# Side-chain edits in a minibinder against a glycine betaine/L-proline transport protein

The surface covered by the binder combined helices, strands and loops, with hydrophobic side chains lying among several arginines. It belonged to the ATP-binding protein of a bacterial glycine betaine/L-proline transporter. All structures and binding outcomes described here were computed, and none was measured.

Target sequence: MAVIEAEGLWKIFGGDPERARTLAKEGMSKAEVKEETGSVIAVDDANFEVQEQEIFVVMGLSGSGKSTLLRCVNRLIEPTFGKVHVHDDEVTAFDEDRLRKLRRTKMSMVFQNFGLFPHRTVIGNVEYGLEVAGMDKEKRRGKARQSLELVGLDGYEDSQTSQLSGGMQQRVGLARALVNDPEILLMDEAFSALDPLIRADMQNELLELQEQWDPACTILFITHDLDEALKMGDRIAIMKDGRIAQIGTPTEILTEPADEYVRSFVENVDRTKIVPARTVMRALGDDETVAADGPSVSPHTPIAELLPALVDADGPLAVRDSGGTLQGVVSQDAVMEEVVQNADGARRRDARAGRTDEDPEAAVA

Starting binder, 81 residues: MSEEDERERRRFLRELARLIKRLADNPDNAEEIIEEIIRLMEEYGISPDEMQDYLKLNGLEDLLDAFNQMIYLKSFMEDDD

Predicted starting complex, target first:
Amino acid sequence: MAVIEAEGLWKIFGGDPERARTLAKEGMSKAEVKEETGSVIAVDDANFEVQEQEIFVVMGLSGSGKSTLLRCVNRLIEPTFGKVHVHDDEVTAFDEDRLRKLRRTKMSMVFQNFGLFPHRTVIGNVEYGLEVAGMDKEKRRGKARQSLELVGLDGYEDSQTSQLSGGMQQRVGLARALVNDPEILLMDEAFSALDPLIRADMQNELLELQEQWDPACTILFITHDLDEALKMGDRIAIMKDGRIAQIGTPTEILTEPADEYVRSFVENVDRTKIVPARTVMRALGDDETVAADGPSVSPHTPIAELLPALVDADGPLAVRDSGGTLQGVVSQDAVMEEVVQNADGARRRDARAGRTDEDPEAAVA
Amino acid sequence: MSEEDERERRRFLRELARLIKRLADNPDNAEEIIEEIIRLMEEYGISPDEMQDYLKLNGLEDLLDAFNQMIYLKSFMEDDD
């Protein structure tokens, strides 16, 4: 069931937006439209939907339109043309009161930078939205503590946010966004400012939280990092120059890029370091057993980390979530199929490296 | 557009430039400075859409992000009449 739907969505800054759209529809480039009209097309006829409890990732380089697209969904930036629905409600038609209510109760947002309340304690930052909504002090503090426990910050309630590590500050921001039990979470490059180890920890924590929540949040996640998109997304939209170039699963993006632009992003990816066990696992067969306390891996474990265990194993490897519940099994055959596909990708990368200067669409790499 | 409107717009832009410099020099006071920017917009009759156009067209992406965050946070406050 789709929770967010964007239909013919445009955002055009300045100038003459009707003329800009007309020229773009006739095939004029974003740069040419700006020169002709003074308008900057940030989002160009975007069409997509986000399914209930899905992590939908929008990936693109700086200037691709991804943050503008996100902010059009909750109308922090007003769409120039098109419609946005949340369930059956046309958000683009809301008055101000309905729009503020949507943001307060259904659709929370995490920004890249959370330094706006440096004078508040951790719990003070987390409870802020509940406080200004008039919730009773004891009740809002209880909900804020629950949010802090979810993100692993229980015991830090009275700390000053300025004294926390960058990763802990980001956890405060996540707790603040989750405190109202939102149905939808908008994440705008939320992990981009973190160093690689802290970023990986935050990614894993969010994926584990999704496993624990009932129901899981619907997440629209913006990133410029392809590896992050492939790790986090159930589906990924690749954006260029305001347009969605492709929507697909991680496997579809990696193996069936829609054009040379998308291909240029994925050609250098080592699939075995990105594709997780959950992507290649299968149900346990009727004639199969796995020991309850035997070796297992997380659904998020990359295939490259499975190979040593599978070489020594006398059967498929159990895949268990953080609670120990069996999610599936991974066989040597499934892993070898991915290794073969990765080797085919490496051959294509080597061939293209020898011919990059001759491919006009590969100039980006 | 009259010459008077052009002068008003130039005054607005000069005052905005001062606030932008203050924001860059005083990041810990960002919320208060953004609120001053919003009050300046109301004084000169500049809509949020016009402000976002200006910021985007002039490559002031960090300020555009801060402005959008302020709009979001004001959604949690009572109606500002």
């Amino acid at each position: 069931m789709a929770v967010i739907e964007a239909e013919g969505l445009w955002k055009i800054f300045g100038g003459d937006p009707e003329r800009a759209r007309t020229l773009a529809k006739e095939g004029m480039s974003k740069a040419e439209v700006k020169e002709e009209t003074g308008s900057v097309i940030a989002v160009d006829d975007a069409n997509f939907e986000v399914q209930e409890q899905e992590i939908f990732v929008v990936m693109g380089l700086s200037g691709s339109g991804k943050s503008t697209l996100l902010r059009c969904v909750n109308r922090l930036i007003e769409p120039t043309f098109g419609k946005v629905h949340v369930h059956d409600d046309e958000v683009t038609a809301f008055d101000e009161d309905r729009l503020r209510k949507l943001r307060r109760t259904k659709m929370s947002m995490v920004f890249q930078n959370f330094g706006l309340f440096p004078h508040r304690t951790v719990i003070g930052n987390v409870e802020y939205g509940l406080e200004v909504a008039g919730m009773d002090k004891e009740k809002r503090r209880g909900k804020a503590r629950q949010s802090l426990e979810l993100v692993g910050l229980d015991g830090y309630e009275d700390s000053q946010t300025s004294q926390l590590s960058g990763g802990m500050q980001q956890r405060v921001g996540l707790a603040r966004a989750l405190v109202n039990d939102p149905e939808i979470l908008l994440m705008d490059e939320a992990f981009s400012a973190l160093d690689p180890l802290i970023r990986a920890d935050m990614q894993n924590e969010l994926l584990e939280l999704q496993e624990q929540w009932d129901p899981a949040c619907t997440i629209l996640f913006i990133t410029h990092d392809l590896d992050e998109a492939l790790k986090m997304g159930d589906r990924i939209a690749i954006m260029k120059d305001g347009r969605i170039a492709q929507i697909g699963t991680p496997t579809e993006i990696l193996t069936e890029p829609a054009d040379e632009y998308v291909r240029s992003f994925v050609e250098n990816v080592d699939r075995t370091k990105i594709v997780p066990a959950r992507t290649v696992m299968r149900a346990l067969g009727d004639d199969e057993t796995v020991a309850a306390d035997g070796p297992s891996v997380s659904p998020h474990t990359p295939i490259a980390e499975l190979l040593p265990a599978l070489v020594d194993a006398d059967g498929p490897l159990a895949v268990r979530d953080s609670g120990g519940t069996l999610q599936g099994v991974v066989s040597q055959d499934a892993v070898m199929e991915e290794v073969v596909q990765n080797a085919d990708g490496a051959r294509r990368r080597d061939a293209r490296a020898g011919r990059t200067d001759e491919d006009p669409e590969a100039a980006v790499a | 557009m009259s010459e008077e409107d052009e002068r008003e717009r130039r005054r607005f832009l000069r005052e905005l430039a001062r606030l932008i410099k203050r924001l860059a020099d005083n990041p810990d006071n960002a919320e208060e400075i953004i609120e001053e920017i919003i009050r300046l917009m109301e004084e000169y009759g500049i809509s949020p859409d016009e402000m976002q156009d200006y910021l985007k067209l002039n490559g002031l992406e960090d300020l555009l992000d801060a402005f959008n965050q302020m709009i979001y946070l004001k959604s949690f406050m009572e109606d500002d009449d």

Binder helix 3 lay against target Phe13, Val40 and Ile77, while helix 4 reached from target Arg71 and Leu76 to Arg104 and Val132. Each step edited the best design so far, termed the reference, and was judged against it.

## 1. Asp79→Pro

No effect on affinity was predicted for Asp79→Pro. This loop aspartate had formed a salt bridge with target Arg100 while lying near the like-charged target Asp97; proline only grazed target Arg100 and Arg104. Losing an attraction and a repulsion together may have balanced out. The edit was not kept.

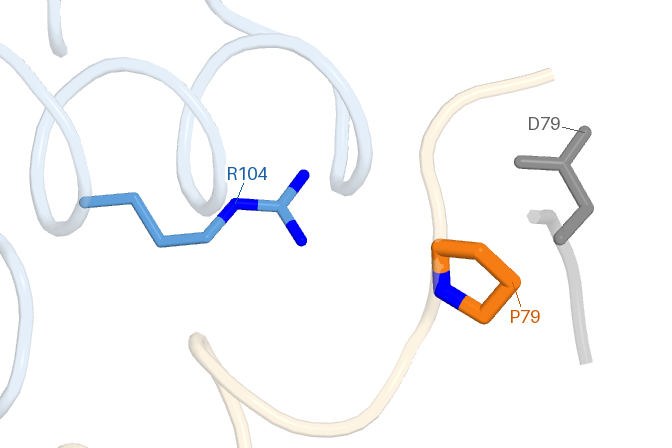
Asp79→Pro near target Arg104, with the old binder laid onto the new pose, the old side chain gray, the new orange and the target residue blue. The close-ups each come from a single predicted structure, whose polar contacts are dashed; a bond that most other predictions lack is treated as absent in the text.

## 2. Asp28→Gly

Once Asp28→Gly was introduced, modelled binding became neither tighter nor weaker. The loop aspartate had no stable target contact to lose, and glycine merely brushed target Pro118 and His119. The reference stood.

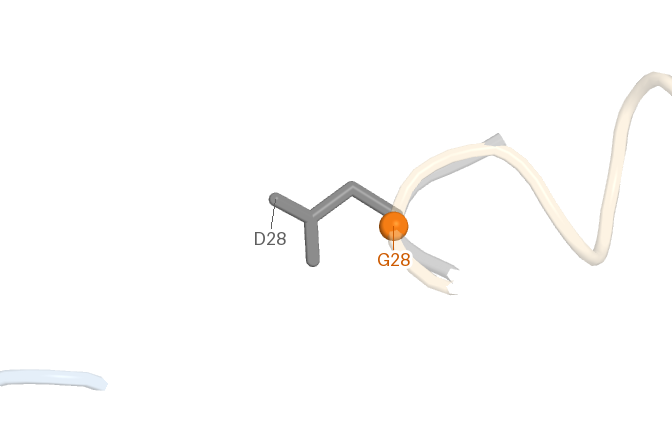
Asp28→Gly, with no target residue near enough to draw.

## 3. Glu31→Tyr and Asp49→Met

The variant carrying Glu31→Tyr and Asp49→Met was predicted to bind about as strongly as the reference. In helix 2, Glu31 had skimmed target Phe117, whereas tyrosine packed against target Phe114 and hydrogen-bonded to the backbone of target Gly115. Position 49, in helix 3, scarcely reached target Glu78 with either side chain. Other contacts formed, but binder Asn68 lost its hold on target Arg71, so gains and losses possibly cancelled. Neither edit was retained.

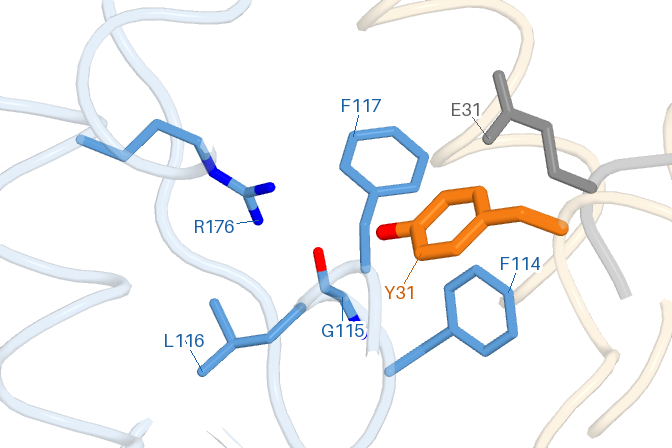
Glu31→Tyr beside target Phe114, Gly115 and Phe117.

## 4. Tyr72→Trp

The computed effect of Tyr72→Trp on affinity was detrimental. From helix 4, tyrosine had nestled among target Leu76, Arg103, Met109 and Phe111, hydrogen-bonding to the Met109 backbone. Tryptophan also reached target Asn74 and Ser108 but lost that bond, and binder Asn68 and Ser75 lost theirs to target Arg71 and Arg103, respectively. Extra bulk apparently could not replace a well-placed hydroxyl, and tyrosine stayed.

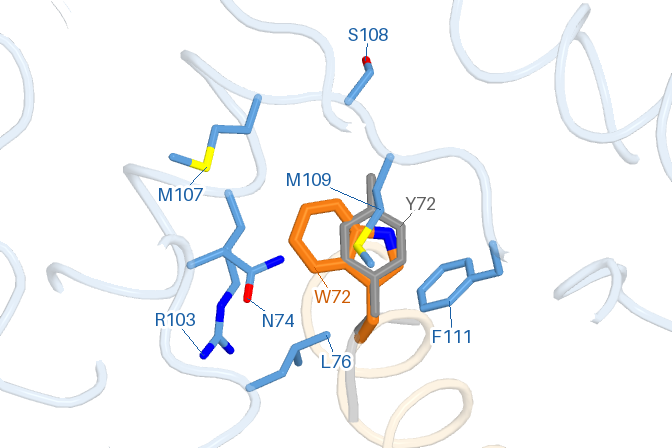
Tyr72→Trp among target Leu76, Arg103, Met109 and Phe111.

## 5. Leu57→Tyr

The Leu57→Tyr variant was expected to bind far less strongly than the reference and was discarded. Leucine, in helix 3, had rested on target Val40, whereas tyrosine hardly met target Gly38. Despite new contacts in helix 4, binder Asp53 parted from target Gly14 and binder Asn68 lost its hydrogen bond to target Arg71. The longer, more polar ring probably did not fit the leucine's space.

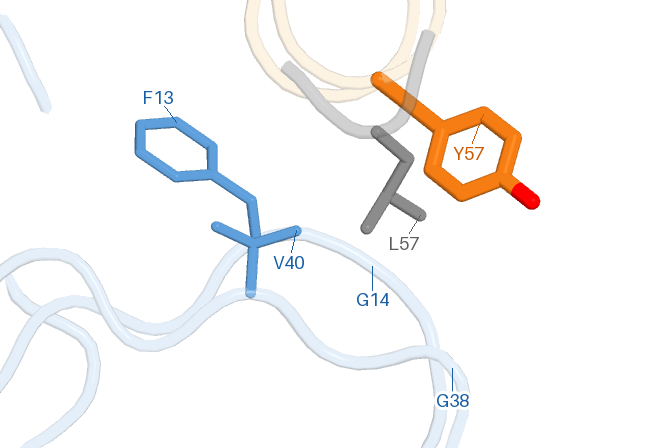
Leu57→Tyr with target Phe13, Gly14, Gly38 and Val40.

## 6. Leu73→Asn and Glu78→Leu

With Leu73→Asn and Glu78→Leu introduced, the design became a far weaker predicted binder and could not be placed reliably on the target. Leu73, in helix 4, had lain against target Phe117, while Glu78, in a loop, had no regular partner. Putting a polar amide at a hydrophobic contact was a plausible cause, although the edits were not separated. Both were dropped.

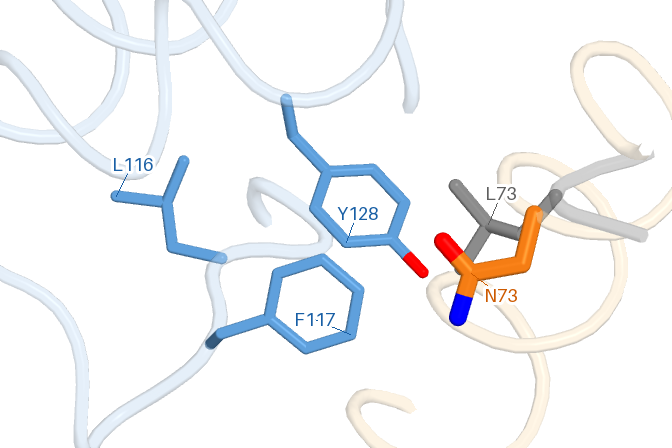
Leu73→Asn with target Leu116, Phe117 and Tyr128.

## 7. Gln52→Asn and Lys56→Phe

The joint effect of Gln52→Asn and Lys56→Phe on predicted affinity was beneficial. Both lay in helix 3. The shorter amide kept the hydrogen bond to the backbone of target Leu76 but gave up packing on target Ile77. Phenylalanine covered target Phe13, as lysine had, and extended to target Val40. Binder Asp49 gained a salt bridge with target Lys11 and binder Leu57 met target Phe13, although binder Asp53 left target Gly14. An aromatic ring plausibly suited this hydrophobic patch, but neither edit could be credited alone. The pair entered the reference.

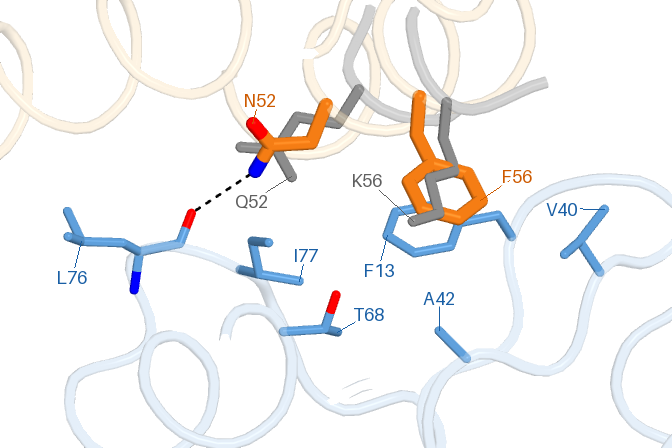
Gln52→Asn and Lys56→Phe with target Phe13, Val40, Leu76 and Ile77.

## 8. Asp49→Gly and Asn68→Arg

The variant with Asp49→Gly and Asn68→Arg was modelled as binding much less strongly than the reference. Glycine gave up the salt bridge to target Lys11. In helix 4, arginine replaced a hydrogen bond to target Arg71 with a like charge beside it, and binder Asp65 lost its salt bridge to that residue. Repulsion, lost charge pairs and glycine's flexibility may all have contributed. Neither edit was kept.

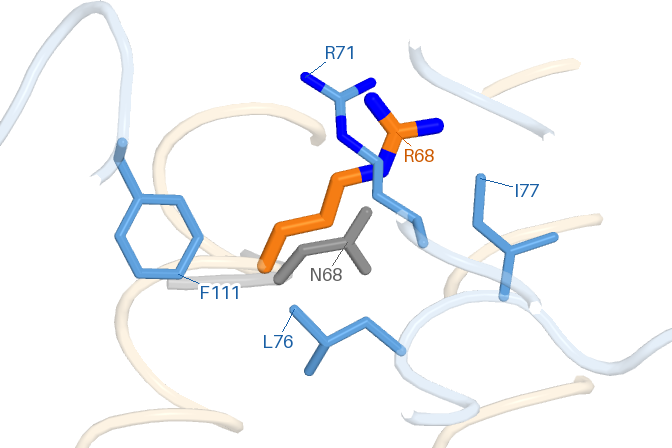
Asn68→Arg beside target Arg71, Leu76 and Ile77.

## 9. Glu78→Tyr

No change in affinity was expected from Glu78→Tyr. Glutamate had only brushed target Arg100 and Arg104; tyrosine lay against the former and hydrogen-bonded to the latter through its own backbone. Contacts from a possibly mobile terminal loop may have been worth little. The reference was unchanged.

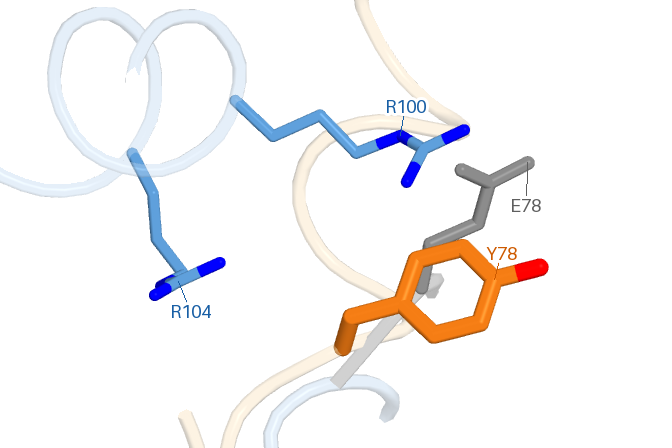
Glu78→Tyr with target Arg100 and Arg104.

## 10. Lys74→Tyr

Once Lys74→Tyr was introduced, the design became a tighter predicted binder and the new reference. The helix 4 lysine had made no lasting contact, and tyrosine only grazed target Arg100. Elsewhere, binder Pro27, Asp28 and Ala30 settled onto target Pro118, His119 and Phe117, respectively, as binder Glu31 left Phe117. Removing a positive charge near Arg100 may have helped, but the tyrosine's own contacts did not explain the gain.

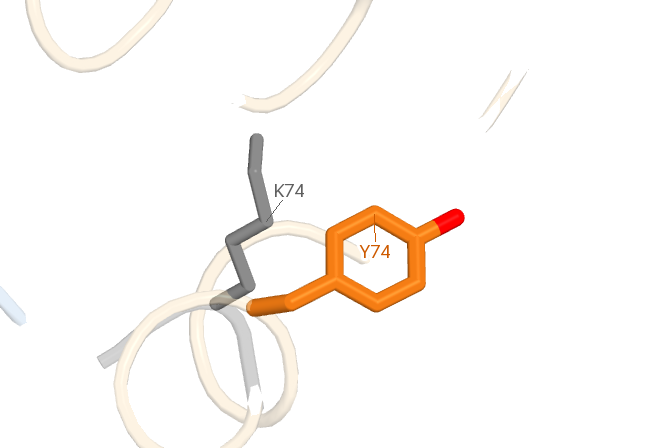
Lys74→Tyr, with no target residue close enough to show.

## 11. Leu63→Glu and Asp79→Pro

The variant combining Leu63→Glu and Asp79→Pro was computed to bind about as well as the reference. Position 63, in helix 4, had no steady target partner before or after. Asp79 now had none either, and proline again skimmed target Arg100 and Arg104. Binder Glu31 gained a hydrogen bond to target His119, perhaps offsetting packing lost by binder Pro27 and Asp28. The edits were set aside.

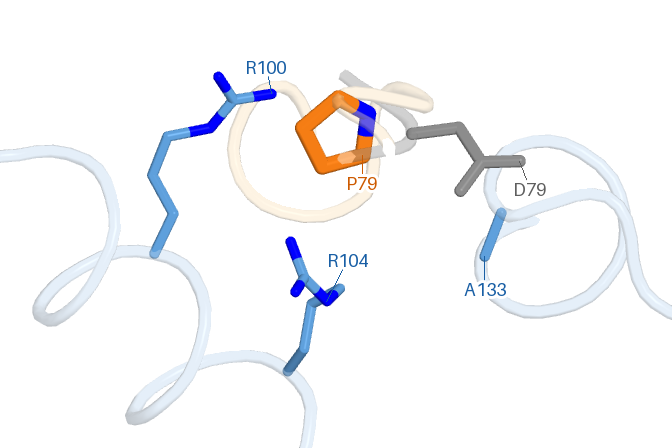
Asp79→Pro with target Arg100, Arg104 and Ala133.

## 12. Ala30→Met

The predicted effect of Ala30→Met on affinity was strongly detrimental. Alanine, in helix 2, had sat against target Phe117, which methionine scarcely touched. The site probably had room only for a small side chain, and new polar contacts from binder Asp53 and Gln69 to target Lys11 and Asn113 did not compensate. Alanine remained.

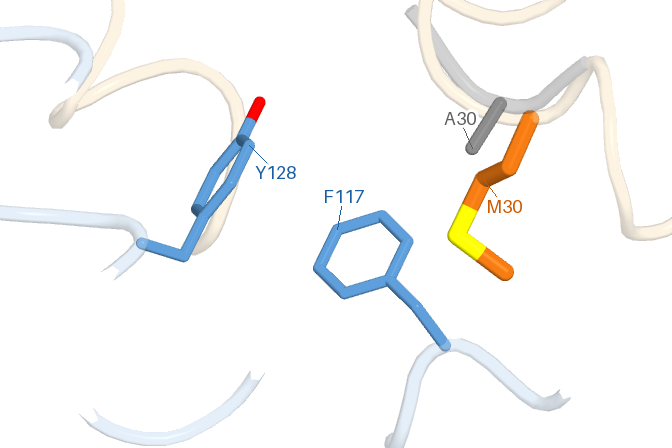
Ala30→Met near target Phe117 and Tyr128.

## 13. Glu42→Arg

After Glu42→Arg, computed binding was neither tighter nor weaker. This helix 2 glutamate had no settled contact, and arginine only just reached target Glu96, presumably too marginally for the charge reversal to matter. The reference stood.

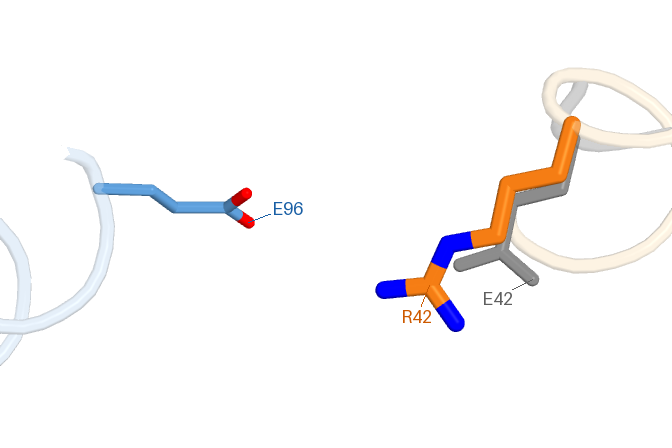
Glu42→Arg near target Glu96.

## 14. Leu73→Met

The Leu73→Met variant was predicted to bind about as strongly as the reference and was not adopted. Leucine, by now against target Tyr128, gave way to methionine against target Phe117. The similarly sized hydrophobic side chains seemed interchangeable beside these rings.

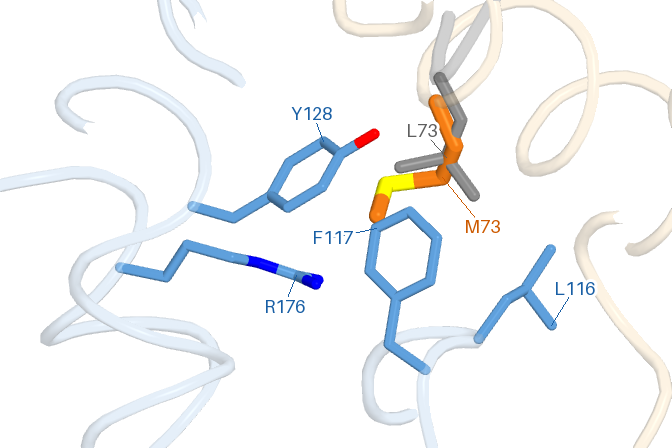
Leu73→Met with target Phe117 and Tyr128.

## 15. Gln69→Leu and Tyr72→Pro

Together, Gln69→Leu and Tyr72→Pro were severely detrimental to modelled affinity, leaving no dependable bound arrangement. Gln69 had lain against target Phe111, and Tyr72 had filled its site around target Met109. Proline removed the ring and hydroxyl and probably distorted helix 4, though the leucine's share remained unknown. Both were rejected.

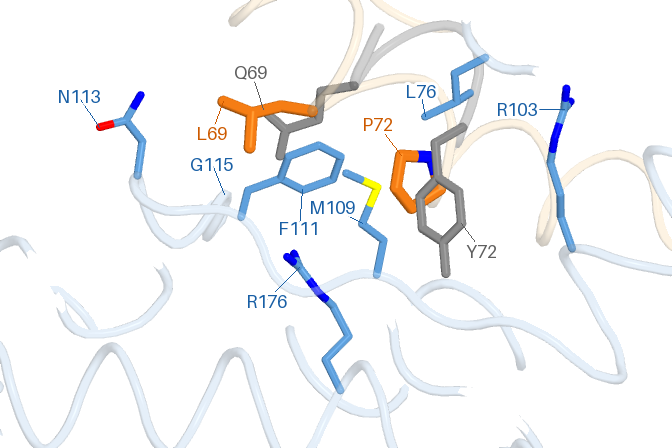
Gln69→Leu and Tyr72→Pro with target Leu76, Arg103, Met109 and Phe111.

## The resulting design and the target's preferences

The best design came from step 10, carried Gln52→Asn, Lys56→Phe and Lys74→Tyr, and was predicted to bind far better than the start, with a confidently modelled interface.

Final sequence: MSEEDERERRRFLRELARLIKRLADNPDNAEEIIEEIIRLMEEYGISPDEMNDYLFLNGLEDLLDAFNQMIYLYSFMEDDD

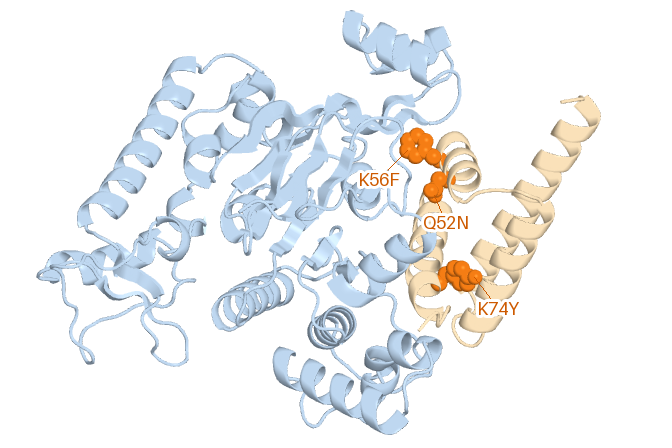
The final complex, with the target pale blue, the binder pale orange and side chains differing from the start as orange spheres.

The predictions favored an interface carried by helix 4. Tyrosine at binder position 72 supplied packing and a hydrogen bond to the target Met109 backbone, while an acid at 65 and a neutral amide at 68 engaged target Arg71. Hydrophobic side chains at 71, 73, 76 and 77 accompanied a serine at 75 bonded to target Arg103. Tyrosine was preferred to lysine at 74, despite little direct contact.

On helix 3, the favored combination was phenylalanine at 56 and leucine at 57 by target Phe13, an amide at 52 for the target Leu76 backbone, and an acid at 49 for target Lys11. On helix 2, a small residue at 30 suited target Phe117. The predictions disfavored the bulkier residues tried at 30, 57 and 72 and, on the evidence of paired edits only, glycine at 49 with arginine at 68, a polar residue at 73, and proline within helix 4.